The target is a bacterial Schlafen AlbA-2 domain-containing protein.

Target sequence: MPESQNIEWKEKWKDDYLKWICGFANAQGGVLYIGKNDNGDVVGVDNAKKLLEDLPNKIKNAIGIVSEVNLNEYEDKEYIEINVMSHPFPVSCYGKYYVRSGSTNQLLTGASLDSFMLRKQGVTWDSVPVPYVTDKDLSDEAVKHFIKNAVEPFPKK

Starting minibinder sequence: SNLDIPPADSFEERYAVFAPYFDRLDRGELTGEEIEELRERAKENEGLFAIFRARLESRRAAAQ

In silico complex, binder last:
């Protein structure tokens, strides 16, 4: 696969890199290598077998996806390859939404997050059913009445 | 209801009603009760609910 913007090389694992995995999943996918330097040379990573055991659970717990984690060897040095497919639905990393953009990883907030959520859900401005309640009744008074009726902060459906 | 809900009451118009409250959610300006009320109203629309959940997740993550 041709692009460096879909490949990251890291010499050792840091939990902060879960954000990059999230960003790949929300964008075009990509590969994160652990045990390679900035030139892509295999330098190896300590405890690679332990990482192989731990990373799938770390990724699932933080992001909620299953990624392919492989242990590879080159010239007696072990490195990890994490293949991240583009995910069909938005994923967060511990509640924050990241998207890979070029060689960067962007935290989505505000209107950018809203647009991303709609785009991934396949919802456009014109595709949403029109409810029977008018917008003027909802802007001020309906929200105030929402407040009086809300009791659970994050109920499951 | 026999309310006349026009076809031009598009998602954009409805989103404009909710957007100030989503922004207040981001800023931590809603109480827990206000958040749950917003949740129940956003549930009426698939896109609004997806937005609400994402904004709420981000707000909770930032508060930690």
């Amino acid at each position: 696969m041709p692009e460096s913007q879909n490949i990251e090389w890291k010499e050792k694992w840091k939990d902060d890199y879960l954000k990059w995995i999230c960003g790949f999943a929300n964008a075009q996918g990509g590969v994160l290598y652990i045990g390679k330097n900035d030139n892509g040379d295999v330098v190896g990573v300590d405890n690679a077998k332990k990482l192989l055991e731990d990373l799938p659970n770390k990724i699932k717990n933080a992001i909620g996806i299953v990624s392919e984690v492989n242990l590879n060897e080159y010239e007696d040095k072990e490195y990890i390859e994490i293949n991240v497919m583009s995910h069909p639905f938005p994923v967060s990393c511990y509640g924050k939404y990241y998207v890979r953009s070029g060689s960067t990883n962007q935290l989505l907030t505000g209107a950018s997050l809203d647009s991303f959520m709609l785009r991934k859900q396949g919802v456009t401005w014109d595709s949403v059913p029109v409810p029977y309640v008018t917008d003027k009744d909802l802007s001020d008074e309906a929200v105030k009445h929402f407040i009086k009726n809300a009791v659970e902060p994050f109920p499951k459906k | 209801s026999n309310l006349d809900i026009p076809p031009a009451d598009s998602f954009e118009e409805r989103y404009a009603v909710f957007a100030p409250y989503f922004d207040r959610l981001d800023r931590g300006e809603l109480t827990g009760e206000e958040i749950e009320e917003l949740r129940e109203r956003a549930k009426e629309n698939e896109g609004l609910f997806a937005i609400f959940r994402a904004r709420l997740e981000s707000r909770r993550a930032a508060a930690q």

All structures and binding outcomes here are computed predictions, not measurements.

Claim: a candidate with D to W at position 9 and E to W at position 34 is predicted to bind about as well as the starting binder. True or false?

Prediction: False; it binds far worse. The binder's loop residue D9 lies near the like-charged target D135, while its E34, in helix 2, has no steady partner. The candidate cannot be placed reliably, and this comparison cannot separate the mutations. The starting binder remains the reference, the best design so far, on which each candidate builds.

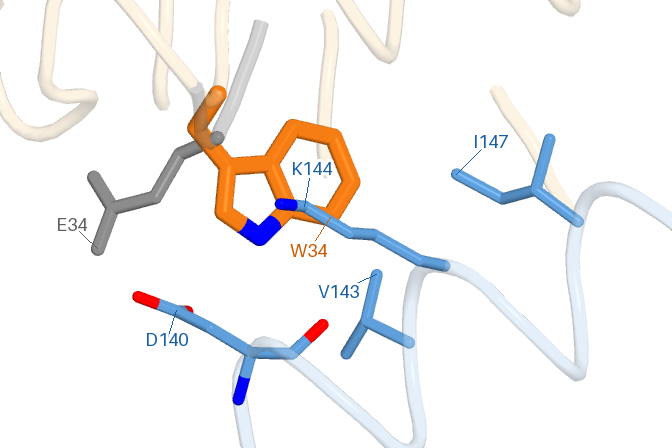
E to W at position 34, with the old side chain gray, the new one orange, and target D140, V143, K144 and I147 blue. These views use one predicted model apiece and draw its polar contacts as dashes; the text follows the consensus of the predictions, so the two can differ.

With E to L at position 34 and A to S at position 54, is predicted binding stronger or weaker?

Prediction: Much weaker, so the reference stays. The binder's A54, in helix 3, nestles against target Y97, L113 and M117. A hydroxyl may suit that greasy spot poorly, but the candidate has no dependable placement, and either mutation could be responsible.

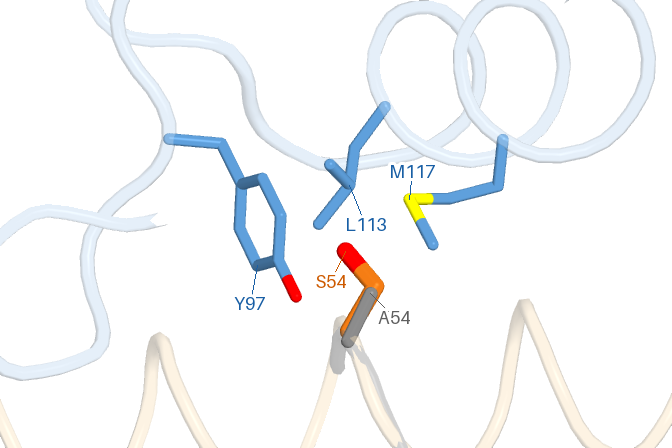
A to S at position 54, superimposed beside target Y97, L113 and M117.

True or false: A to T at position 54 boosts the binder's predicted affinity.

Prediction: False; affinity drops sharply, and the mutation is discarded. No convincing complex emerges. Threonine adds a branch and a hydroxyl where alanine's methyl meets target Y97, L113 and M117, suggesting that this site needs something small and nonpolar.

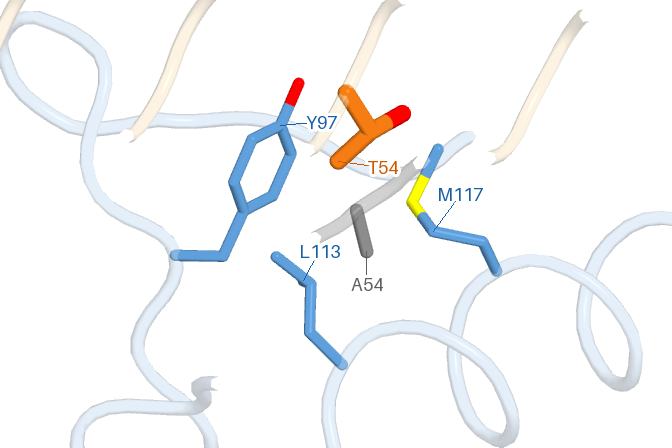
A to T at position 54, with target Y97, L113 and M117.

Is S to T at position 58 likely to make the binder stickier toward the target?

Prediction: Yes, likely stickier, and this candidate becomes the reference. In helix 3, the binder's S58 hydrogen-bonds to the backbone of target G95 through both its side chain and its backbone. T58 keeps only the side-chain bond as the binder shifts. The extra methyl may help orient the hydroxyl, though the contacts do not explain the gain.

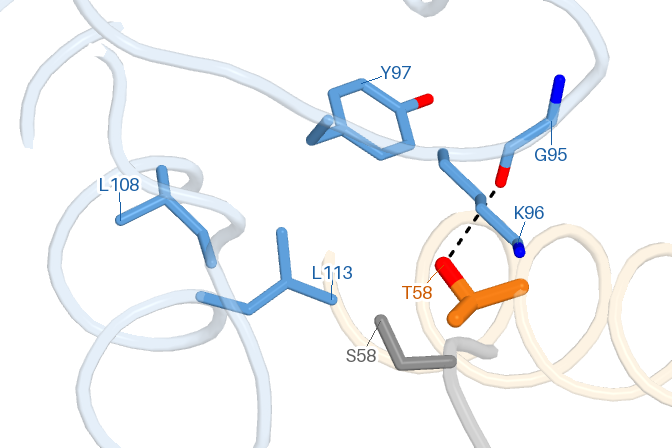
S to T at position 58, with target G95, K96, Y97, L108 and L113.

Say the binder carries D to Y at position 26. Gain, loss, or no real change in predicted binding?

Prediction: A large loss, so D26 stays. This helix 1 residue only grazes target G110, and with tyrosine the binder's placement becomes uncertain. So light a contact does not explain the drop.

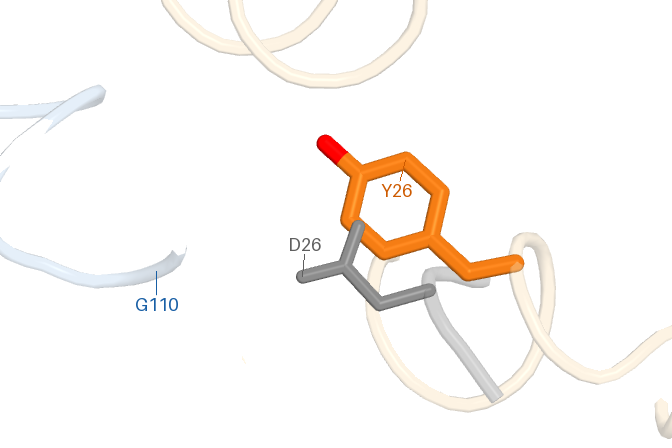
D to Y at position 26, overlaid near target G110.

Claim: the candidate with I to S at position 51 and the reference have about equal predicted affinity. True or false?

Prediction: False; the candidate binds far worse and is dropped. The binder's I51, in helix 3, rests against target D114 and L118. With serine there is no reliable fit, probably because a short polar side chain cannot replace isoleucine's nonpolar bulk.

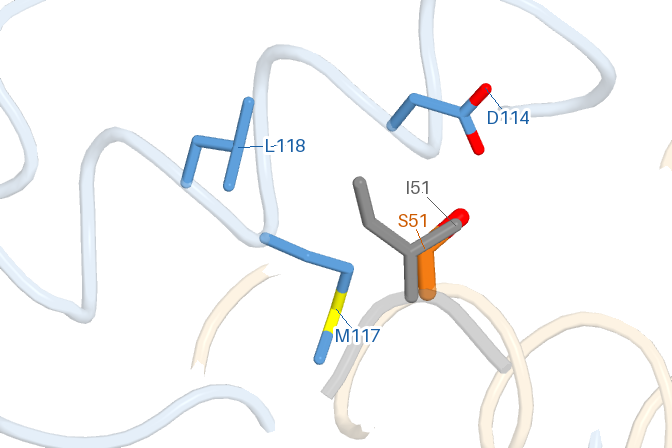
I to S at position 51, superimposed beside target D114, M117 and L118.

Which word fits predicted binding after Y to K at position 15: stronger or weaker?

Prediction: Weaker by far, leaving the reference unchanged. From helix 1, the binder's Y15 lies against target D114 and W125 and hydrogen-bonds to that aspartate. Lysine could in principle pair with the acid, yet no clear binding mode appears. Charge seems a poor substitute for the ring and its hydroxyl.

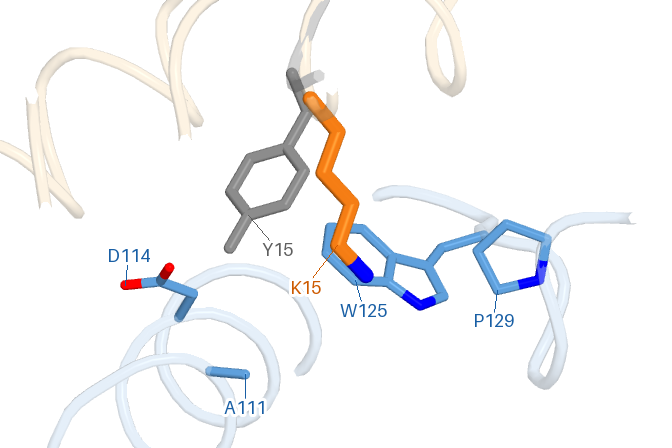
Y to K at position 15, overlaid with target A111, D114, W125 and P129.

True or false: K to R at position 43 raises predicted affinity.

Prediction: False; affinity stays about level, and the reference stands. Neither positively charged side chain steadily reaches the target from this helix 2 position. The binder shifts, and its E12 no longer sits near the like-charged target D126, without evident benefit.

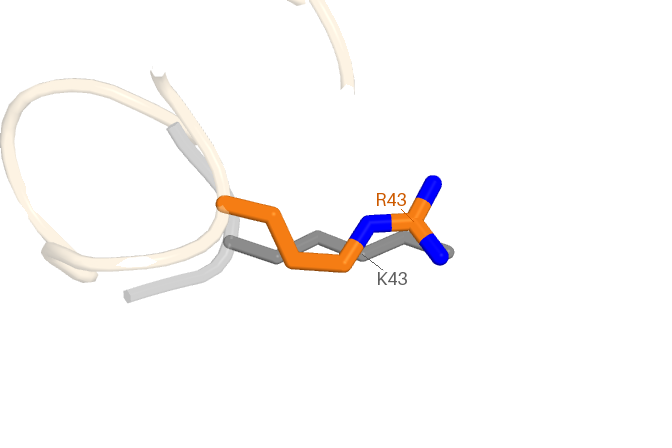
K to R at position 43, with no target residue close enough to draw.

Is E to A at position 57 likely to make the binder stickier?

Prediction: No, likely less sticky, so glutamate stays. The binder's E57, in helix 3, hydrogen-bonds to target S92 and Y97 and leans on target G95 and Y97. In the shifted complex, alanine merely brushes that glycine. Losing the bonds and the packing plausibly accounts for the decline.

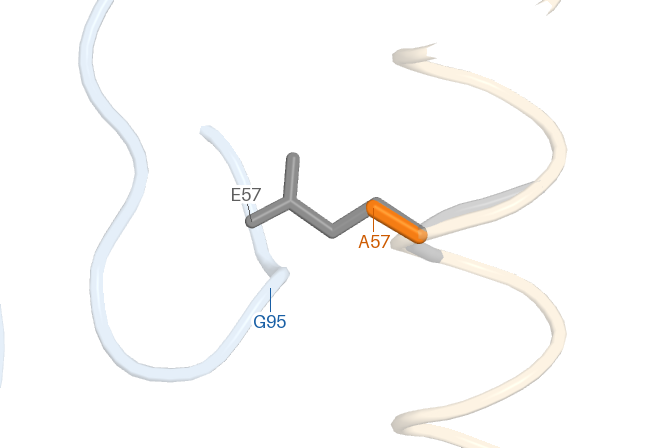
E to A at position 57, superimposed near target G95.

Say we introduce R to N at position 55 and E to F at position 57. Predicted gain, loss, or no real change?

Prediction: A large loss, and neither is kept. The binder's R55, in helix 3, forms a salt bridge with target D114 and a hydrogen bond to the backbone of target G110. Asparagine is shorter and uncharged, while phenylalanine cannot supply the glutamate's hydrogen bonds. No trustworthy complex results, and either mutation or both may be the cause.

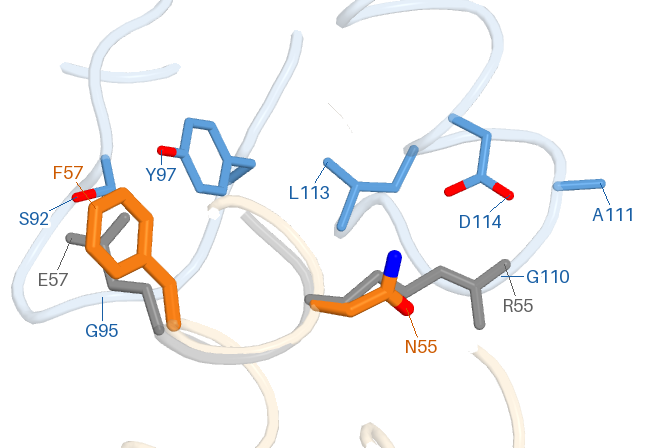
R to N at position 55 and E to F at position 57, overlaid with target S92, G95, Y97, G110, A111, L113 and D114.

Claim: E to Q at position 57 leaves predicted binding about equal to the reference's. True or false?

Prediction: False; the candidate binds worse and is set aside. Glutamine still hydrogen-bonds to target S92 and Y97, but the binder moves and the side chain stops packing against that tyrosine. Hydrogen bonds alone therefore seem insufficient, and glutamate's charge or exact fit may matter too.

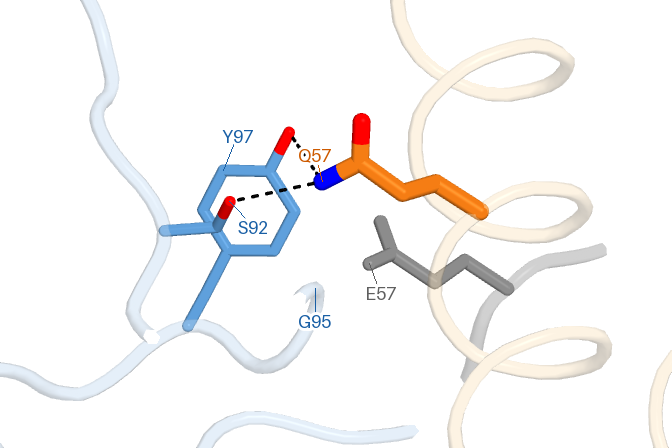
E to Q at position 57, with target S92, G95 and Y97.

Stronger or weaker: how is a candidate with F to D at position 11 and Y to L at position 15 expected to bind?

Prediction: Much weaker, and the reference holds. In helix 1, the binder's F11 presses against target L118 and W125, and its Y15 meets the same tryptophan. The candidate lacks a credible placement. Removing both rings and adding a charge probably spoils this nonpolar patch, though each mutation's share is unknown.

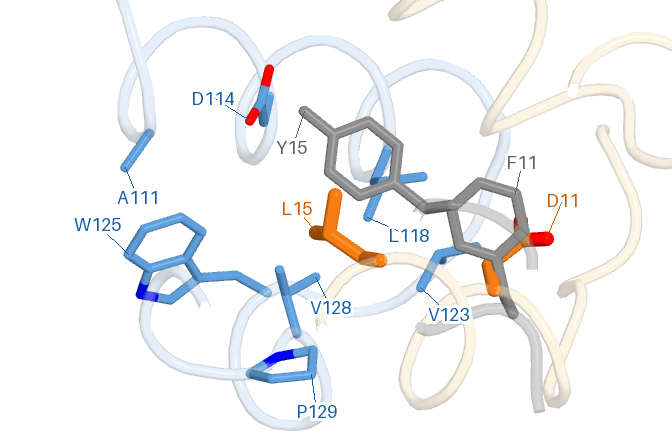
F to D at position 11 and Y to L at position 15, with target A111, D114, L118, V123, W125, V128 and P129.

True or false: Y to F at position 15 improves predicted affinity.

Prediction: False; affinity falls steeply, so tyrosine stays. Phenylalanine keeps the ring but lacks the hydroxyl that bonds to target D114, and the complex becomes uncertain. That bond appears important, which fits the lysine and leucine candidates as well.

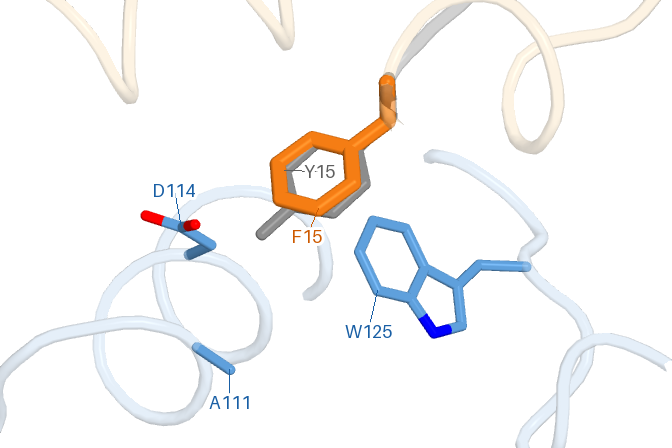
Y to F at position 15, superimposed beside target A111, D114 and W125.

Is E to W at position 34, by itself, likely to make the binder stickier?

Prediction: No, likely far less sticky, and it is not kept. The binder's E34 has no lasting target contact, and the candidate has no dependable placement, so contacts offer no explanation. This mutation may also have been enough to sink the first candidate.

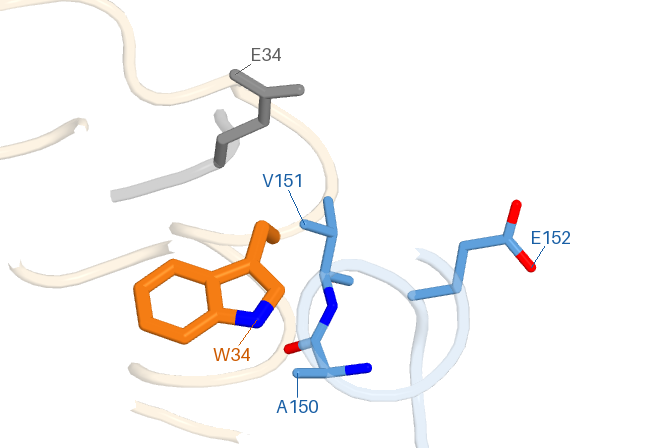
E to W at position 34, overlaid with target A150, V151 and E152.

Say we put G to W at position 47 into the binder. Gain, loss, or no real change in predicted binding?

Prediction: Gain, making this the new reference. In helix 3, the binder's G47 hardly reaches target L118, whereas W47 spreads across target L118, Q121, V123 and V128. The large ring appears to cover a mostly nonpolar surface that glycine leaves unused. As the binder resettles, its F11 picks up target V128 and its A50 leaves target Q121.

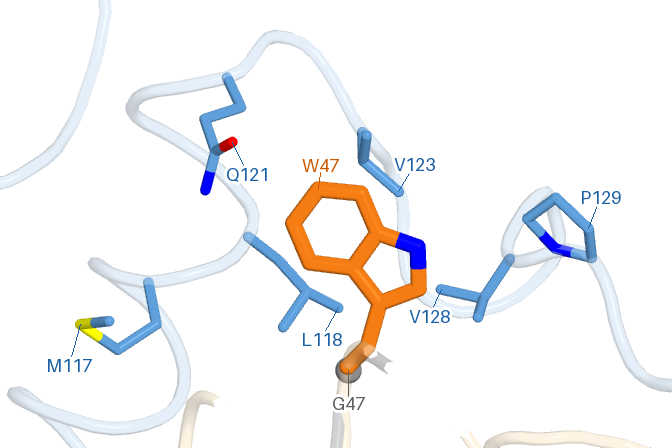
G to W at position 47, superimposed with target M117, L118, Q121, V123, V128 and P129.

Claim: with K to L at position 43 and A to L at position 50, predicted binding roughly matches the reference's. True or false?

Prediction: False; the candidate binds better, and both mutations carry forward. In helix 3, the binder's A50 only skims target M117, while L50 packs against it. Position 43 still has no steady partner. The binder also shifts, bringing its Y21 against target V143 and its E34 against target I147. Added nonpolar contact may explain the gain, but neither mutation is tested alone.

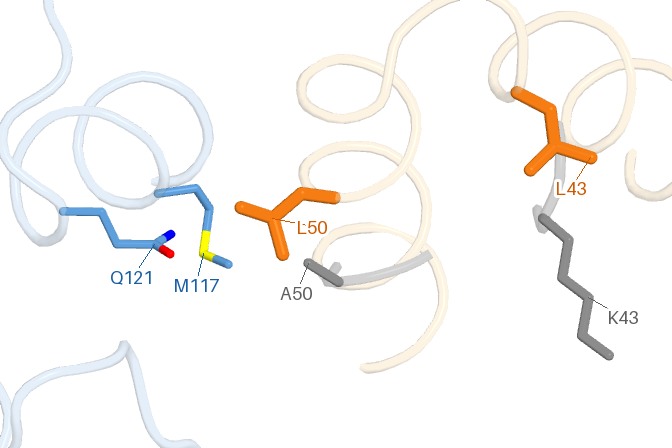
K to L at position 43 and A to L at position 50, with target M117 and Q121.

After E to L at position 37, is predicted binding stronger or weaker?

Prediction: Neither; it is about equal, and the reference stays. The binder's E37, in helix 2, lies against target F146, I147 and A150, while leucine meets target V143 and F146. The binder's R55 regains a bond to target G110 that the reference lacks, but its F11 loses target V130. These exchanges may cancel out.

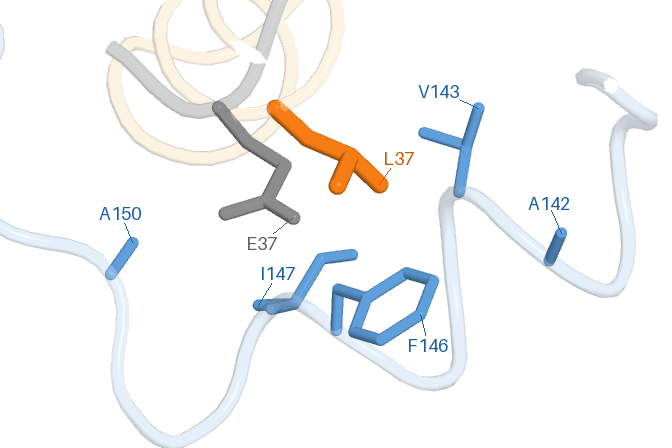
E to L at position 37, with target A142, V143, F146, I147 and A150.

True or false: I to L at position 5 increases predicted affinity.

Prediction: True; affinity rises, and this candidate becomes the reference. Neither side chain makes steady target contact from this loop. The binder shifts, restoring its R55 bond to the backbone of target G110, while its F11, Y21 and E34 lose target V130, V143 and I147, respectively. The effect seems indirect, and the contacts do not settle its cause.

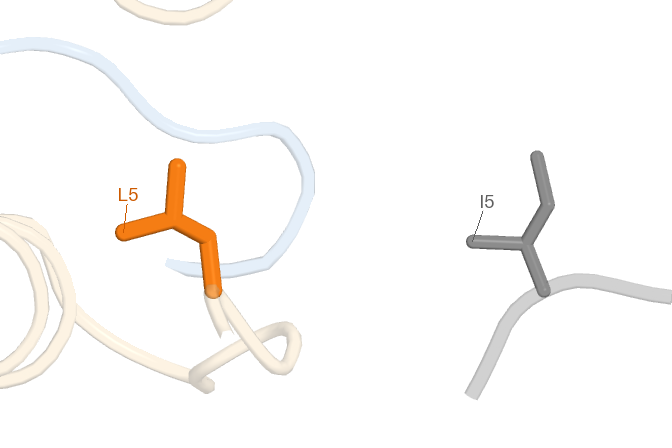
I to L at position 5, overlaid, with no target residue near enough to show.

Is F to S at position 22 likely to make the binder stickier?

Prediction: No, likely far less sticky, so the reference stands. The binder's F22, in helix 1, makes only glancing contact with target D114, yet serine leaves no reliable complex. The ring may support the binder's own fold, which target contacts would not reveal.

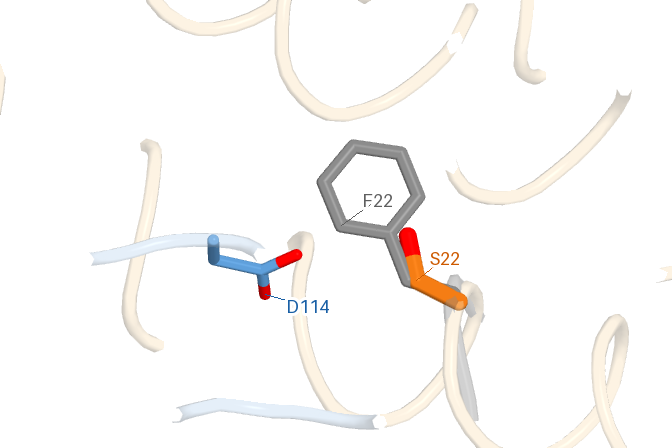
F to S at position 22, superimposed near target D114.

The best design overall combines I to L at position 5, K to L at position 43, G to W at position 47, A to L at position 50 and S to T at position 58. It is predicted to bind far better than the starting binder, with a confidently modelled interface.

Final sequence: SNLDLPPADSFEERYAVFAPYFDRLDRGELTGEEIEELRERALENEWLFLIFRARLETRRAAAQ

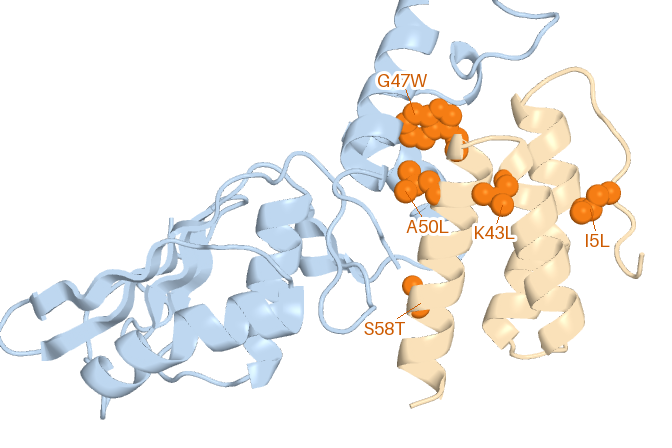
The final complex, with the target pale blue, the binder pale orange and the mutated side chains as orange spheres.

What does this target want from a binder?

The predictions favor an interface carried by helices 1 and 3. On helix 1, they favor an aromatic F11 against target W125, and a Y15 whose hydroxyl reaches target D114. Along helix 3, they favor bulky nonpolar W47, L50 and I51 around target M117 and L118, followed by a small A54. Polar contacts complete the binder's face: R55 pairs with target D114, E57 bonds to target S92 and Y97, and T58 bonds to the backbone of target G95.

In the binder, the predictions disfavor replacing Y15 or E57, shrinking I51 to serine, or giving position 54 a larger, polar side chain. They also disfavor serine at 22, tyrosine at 26 and tryptophan at 34, so a residue with little target contact is not necessarily free to change.